Engineer: The target is a DUF2004 domain-containing protein from Aerococcus: MLNAQEYRKAKLIAAEMMDYFFNYRVKDLKLAVSFEADRLVIDLIGSMAEEPADIEEVMDQLQKPRQYEVEEYYEDLLGIREDLLNTEIIAAMIDEATYSFVDGKVQLELIRYIA

The starting binder is a nanobody, numbered sequentially along its chain: EVQLVESGGGVVQPGGSLRLSCAASGFGISSRIMYWYRQAAGIERELIASITPRGRTDYVDSVKGRFTISRDNSENTMYLQMNSLRAEDTGLYYCAKSKYKYITRRPANESDVDVWGQGTLVTVSS

Predicted starting complex, target first:
Amino acid sequence: MLNAQEYRKAKLIAAEMMDYFFNYRVKDLKLAVSFEADRLVIDLIGSMAEEPADIEEVMDQLQKPRQYEVEEYYEDLLGIREDLLNTEIIAAMIDEATYSFVDGKVQLELIRYIA
Amino acid sequence: EVQLVESGGGVVQPGGSLRLSCAASGFGISSRIMYWYRQAAGIERELIASITPRGRTDYVDSVKGRFTISRDNSENTMYLQMNSLRAEDTGLYYCAKSKYKYITRRPANESDVDVWGQGTLVTVSS
């Protein structure tokens, strides 16, 4: 069920990943946030000459299992302090990610299942 | 332009071995997740092995310990070493290229594939 906290989480996840690509000076960035029946889908597509130098480390962080207990702790903090986001916190809130870089195009998709 | 060409299929007796090759062109073999699939007659195509850009491998239970996926980046070629072959290993073997360099926390599925090879036939007969 979608509630105000789920919309806040979607915004914060999207913002963190936007900031990530902005730090790499992505030329353009398209963002889509979709609330499907049982999941949040966030897609980012951008143009850049070289893929981000630390993308492998980021994807390794996103490989770590989603941790509902950690998410619950940060959920309270995110309601008060939206500036506490980092990749480890985002990894605790998502279930799946896919990444590609082809011909100067980066594509990242994040999926969060919502009970 | 982007192509995958399998070779090495043939007829072999049970207990025998074969080595399949998948020559890639138009992209680097280590730039994407790569797969071996197989299809027996009348059955849906089955993922049997995968290898990631960093070289992490995974296998379906029925081939673990008997099959080994590997690659040679200098030859831009992926391999499947198949040992201790059984009659049920008979089928058409495809190499496949993922759309993605990284997939996290879910199993692969055919929708991840953007390029398929033509397939090479393996027949295990007594």

Where do they meet?

Analyst: The structures are computed rather than measured, so every effect on binding is a prediction too. The binder's CDR3 pairs backbone to backbone with a target strand at Ala97 and Tyr99. Its side chains reach the target helix bearing Glu56, Met59, Leu62 and Gln63, and the neighbouring loops. CDR2 also touches that helix.

Engineer: The start is our incumbent, the best design so far. Would p.Tyr102Phe, in CDR3, be preferred over it?

Analyst: No, the incumbent is predicted to bind far better. Binder Tyr102 rests against target Glu56, Met59 and Tyr99, pairing with the last through its backbone. Phenylalanine lacks only the hydroxyl, yet the variant has no reliable pose. The contacts do not explain that sensitivity.

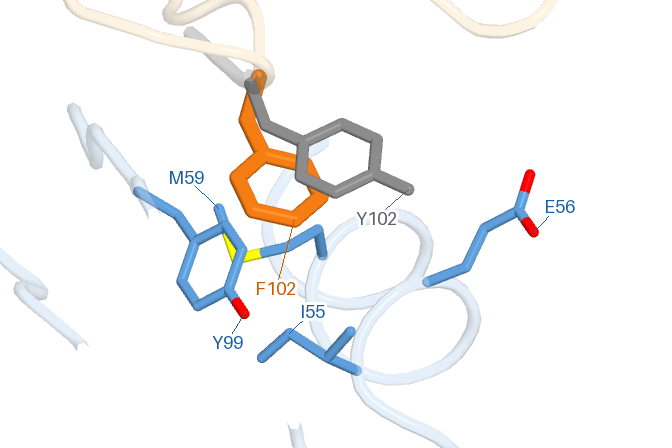
The p.Tyr102Phe swap is laid onto the incumbent's pose, with the old side chain gray, the new one orange, and target Glu56, Met59 and Tyr99 blue. In every panel, a dashed line is a polar contact in that particular model; the discussion ignores those that don't recur across predictions.

Engineer: True or false: p.Arg105Gln, also in CDR3, binds about as well as the incumbent.

Analyst: False; predicted binding is far worse. Binder Arg105 hydrogen-bonds to the backbone of target Leu62, Lys64, Ala91, Ile94 and Asp95, whereas the glutamine variant cannot be placed confidently. This cluster of backbone oxygens probably favors a long, positive side chain.

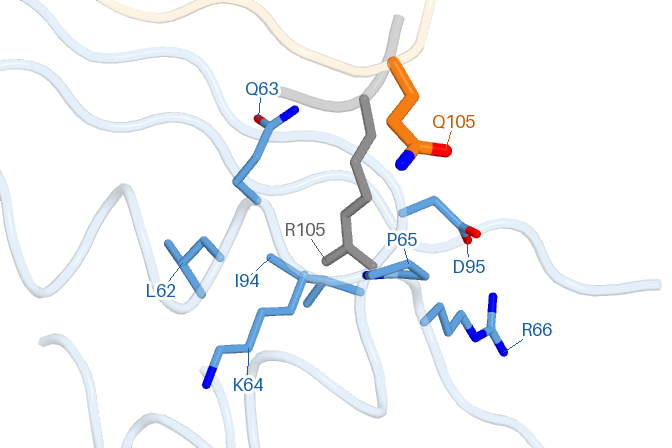
The p.Arg105Gln swap is overlaid on the incumbent's pose near target Leu62, Lys64 and Asp95.

Engineer: If CDR3 carried p.Thr104Ala, would binding get stronger?

Analyst: No, it is expected to stay about the same. Alanine keeps threonine's packing against target Leu62 and Gln63 and its backbone pairing with Ala97. A side-chain hydrogen bond to target Ala97 gives way to packing, and binder Ile103 gains a backbone hydrogen bond to target Gln63, perhaps compensating. Threonine stays.

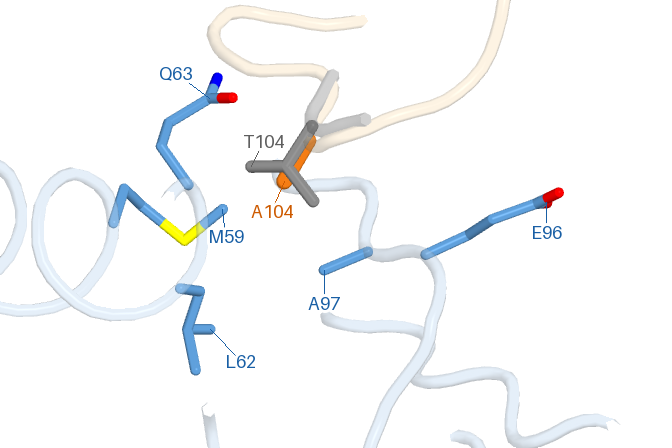
The p.Thr104Ala swap appears beside target Leu62, Gln63 and Ala97.

Engineer: Does p.Lys101Val, in the same loop, lose or gain affinity?

Analyst: It loses a great deal of predicted affinity. Binder Lys101 forms a salt bridge with target Glu51, and both packs and pairs with target Tyr99. The valine variant has no dependable pose, plausibly because a short, neutral side chain cannot replace that charge pair.

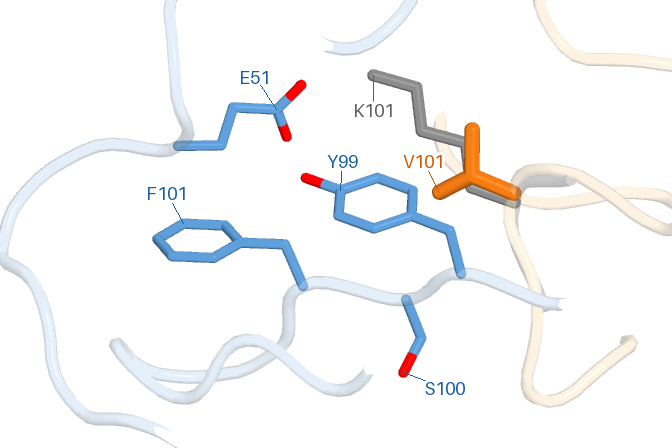
The p.Lys101Val swap is shown with target Glu51 and Tyr99.

Engineer: Rate p.Arg105Ala: helps, hurts, or neutral?

Analyst: It hurts predicted binding. A methyl group cannot supply arginine's hydrogen bonds to the target backbone, and the binder's placement is again uncertain. Why the penalty is smaller than with glutamine is unclear.

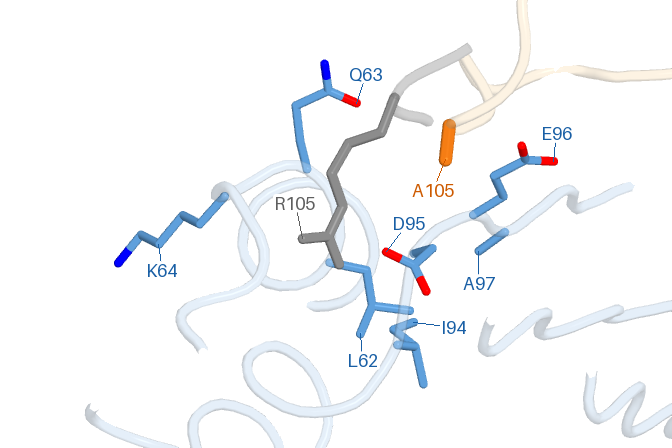
The p.Arg105Ala swap is superimposed on the incumbent's pose near target Leu62, Lys64 and Ile94.

Engineer: Would p.Arg105Lys be preferred over the incumbent?

Analyst: Yes, it is predicted to bind better and becomes the incumbent. Lysine retains the hydrogen bonds to the backbone of target Leu62, Lys64, Ala91 and Ile94, and its own backbone bonds to target Gln63. It gives up the hydrogen bond to target Asp95 and packing against Pro65 and Arg66. Its compact charged tip may fit among the backbone oxygens better than arginine's broad one.

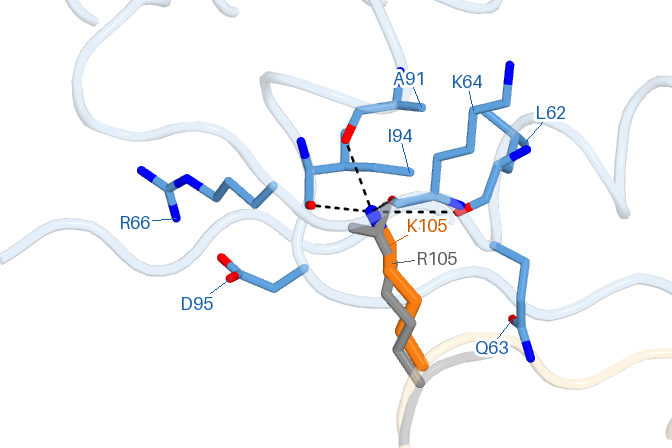
The p.Arg105Lys swap sits among target Leu62, Gln63, Lys64, Ala91 and Ile94.

Engineer: True or false: p.Tyr102Arg and this new incumbent bind about equally.

Analyst: False; the variant is modelled to bind worse. Arginine keeps the contacts with target Met59 and Tyr99 and forms salt bridges with Glu56 and Asp60. However, binder Arg54 loses its own bridge to target Asp60, so the arginines may be competing for one acidic patch.

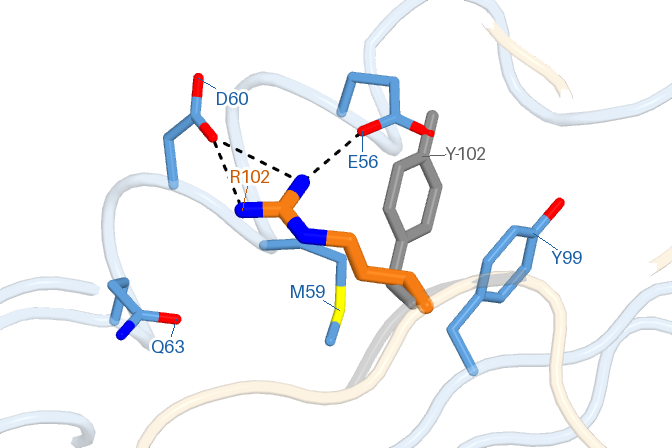
The p.Tyr102Arg swap is drawn with target Glu56, Met59, Asp60 and Tyr99.

Engineer: With p.Arg32Lys in CDR1, would binding get stronger?

Analyst: No, computed binding hardly changes, and the incumbent stays. Binder Arg32 only grazes target Val102, and lysine merely brushes target Phe101 and Val102. Neither charged side chain seems to make much use of these nonpolar neighbours.

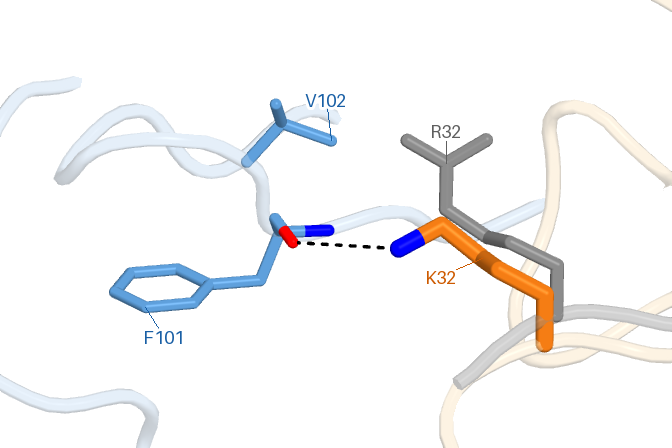
The p.Arg32Lys swap appears near target Phe101 and Val102.

Engineer: Does p.Tyr102Val lose or gain affinity against the incumbent?

Analyst: It loses predicted affinity. Valine preserves the backbone pairing and the packing against target Met59 and Tyr99, but no longer reaches Glu56. Binder Lys105 also trades packing against target Ile94 for Pro65, suggesting that the smaller residue lets the loop shift.

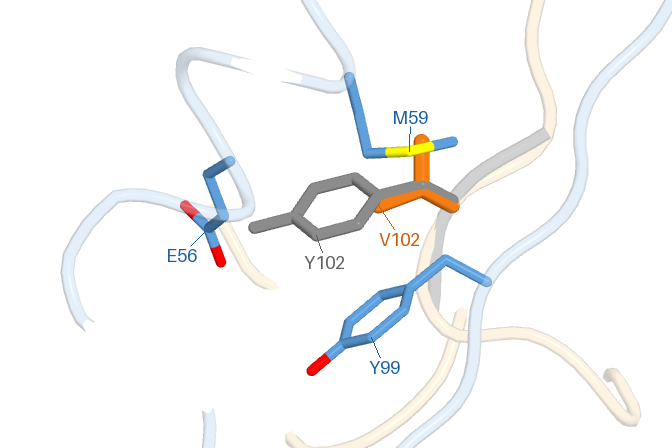
The p.Tyr102Val swap is shown beside target Glu56, Met59 and Tyr99.

Engineer: Does p.Arg32Phe help, hurt, or make no difference?

Analyst: It helps predicted binding and joins Lys105 in the incumbent. Where arginine skimmed target Val102, phenylalanine packs against it. An aromatic ring can cover a nonpolar side chain, which likely accounts for the gain.

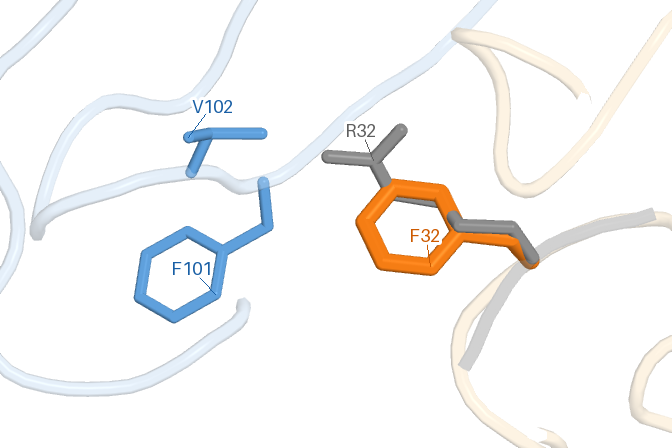
The p.Arg32Phe swap is drawn beside target Phe101 and Val102.

Engineer: Would p.Thr104Leu be preferred over that design?

Analyst: Yes, it is expected to bind better, and it is carried forward. Leucine keeps the backbone pairing with target Ala97 and extends packing from Leu62 and Gln63 to Met59 and Ala97. Filling this largely nonpolar space between helix and strand apparently outweighs losing threonine's side-chain hydrogen bond and binder Ile103's contact with target Thr98.

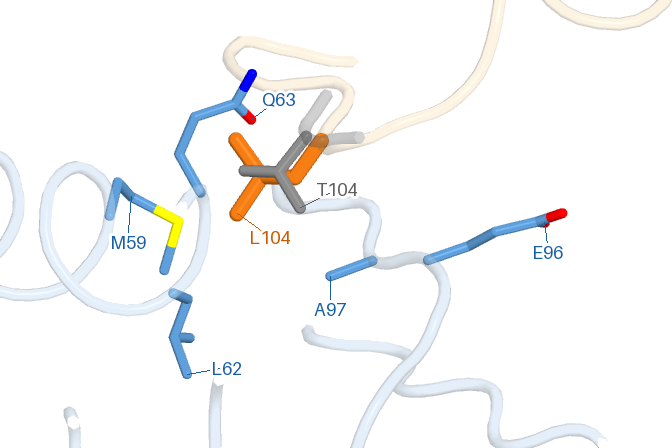
The p.Thr104Leu swap sits among target Met59, Leu62, Gln63 and Ala97.

Engineer: True or false: p.Arg54His, in CDR2, binds about as well as the incumbent.

Analyst: True, they are predicted to bind about equally, so arginine stays. Its salt bridges to target Glu56 and Asp60 are replaced by a hydrogen bond to Glu56, with packing there preserved. A polar contact seems sufficient here.

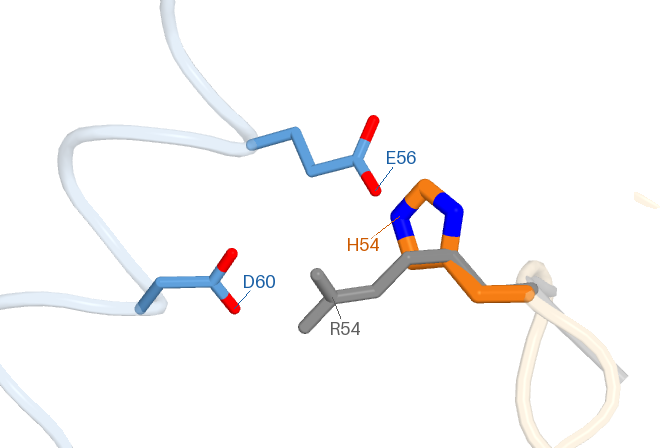
The p.Arg54His swap appears with target Glu56 and Asp60.

Engineer: If CDR3 carried p.Tyr100Gln, would binding strengthen?

Analyst: No, it is predicted to weaken sharply. Binder Tyr100 lies against target Thr98 and Tyr99, and no trustworthy pose emerges with glutamine. A flexible amide probably cannot cover that strand as a flat ring does.

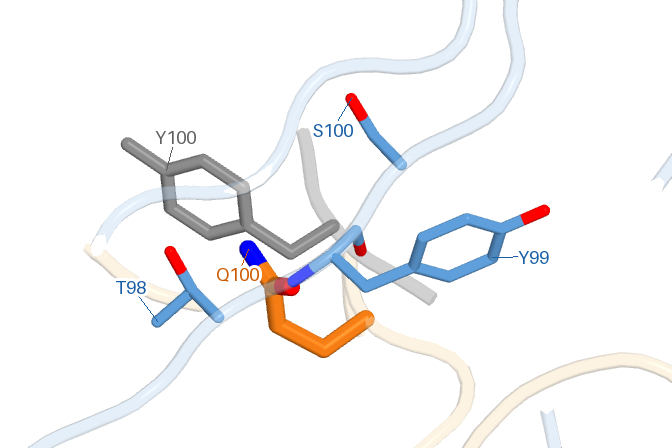
The p.Tyr100Gln swap is shown by target Thr98, Tyr99 and Ser100.

Engineer: Does p.Lys105Asn gain or lose affinity?

Analyst: It loses computed affinity. Asparagine bonds to the backbone of target Gln63 and Asp95 instead of Leu62, Lys64, Ala91 and Ile94, presumably lacking lysine's reach and charge. Binder Arg106 also loses its salt bridge with target Glu96.

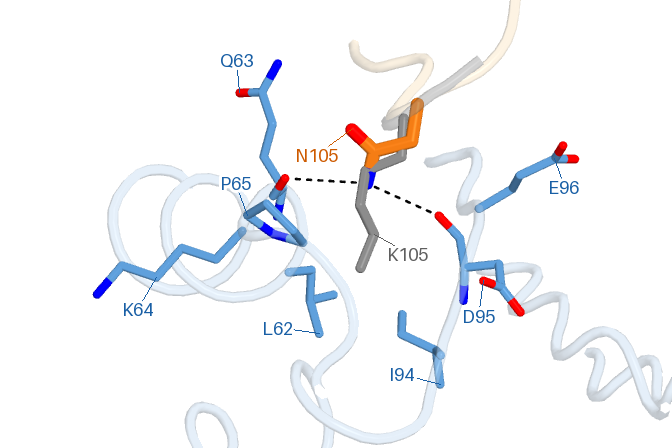
The p.Lys105Asn swap is drawn with target Gln63, Asp95 and Glu96.

Engineer: Rate p.Leu104Ile: helps, hurts, or neutral?

Analyst: Neutral, by prediction, so leucine stays. Isoleucine likewise touches target Met59, Leu62, Gln63 and Ala97 and keeps the backbone pairing, suggesting either shape fits. Binder Arg56 gains a salt bridge to target Asp60 without evident benefit.

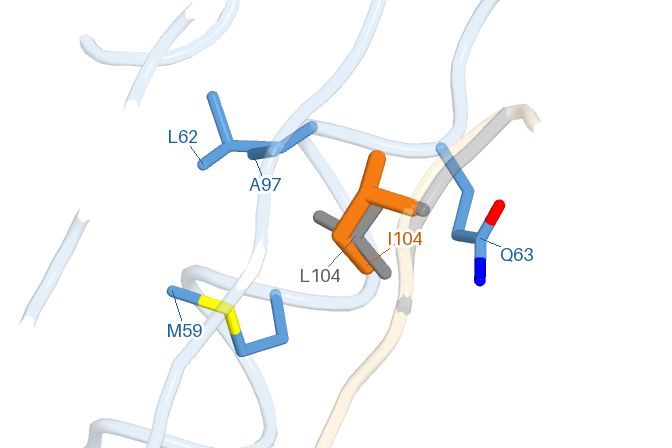
The p.Leu104Ile swap appears among target Met59, Leu62, Gln63 and Ala97.

Engineer: Would p.Tyr102Leu be preferred over the incumbent?

Analyst: No, the incumbent is predicted to bind far better. Leucine keeps tyrosine's contacts with target Met59 and Tyr99, but binder Tyr100 stops packing against target Tyr99. The swap may unsettle that nearby ring, though this hardly explains so large a drop.

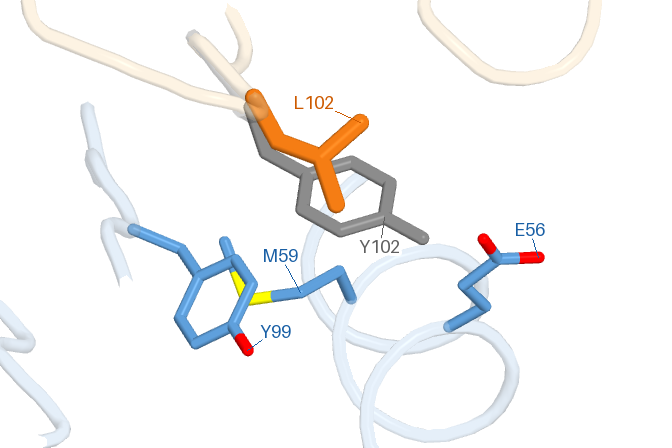
The p.Tyr102Leu swap is shown with target Glu56, Met59 and Tyr99.

Engineer: Which design is best overall?

Analyst: The one carrying p.Arg32Phe + p.Thr104Leu + p.Arg105Lys, predicted to bind far better than the start, with a confidently modelled interface: EVQLVESGGGVVQPGGSLRLSCAASGFGISSFIMYWYRQAAGIERELIASITPRGRTDYVDSVKGRFTISRDNSENTMYLQMNSLRAEDTGLYYCAKSKYKYILKRPANESDVDVWGQGTLVTVSS

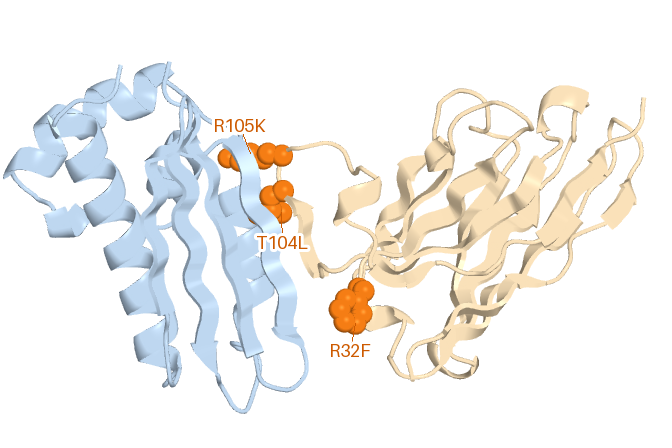
The whole complex shows the target in pale blue and the binder in pale orange, with the side chains from p.Arg32Phe + p.Thr104Leu + p.Arg105Lys as orange spheres.

Engineer: What does this target want from a binder?

Analyst: The predictions favor a CDR3 paired with the target strand, carrying tyrosines at binder positions 100 and 102 and a lysine at 101 facing target Glu51. At binder position 104 they favor leucine or isoleucine between helix and strand, and at 105 a long, positive side chain, preferably lysine, for the target's backbone oxygens. In CDR1, they favor phenylalanine at 32 against target Val102. Binder position 54 accepts arginine or histidine, while binder Arg106 pairs with target Glu96 but has no variant to test its importance.

They disfavor shorter, neutral residues at binder positions 101 and 105, glutamine at 100, and every replacement tried at 102, even the nearly identical phenylalanine or an arginine that makes salt bridges of its own.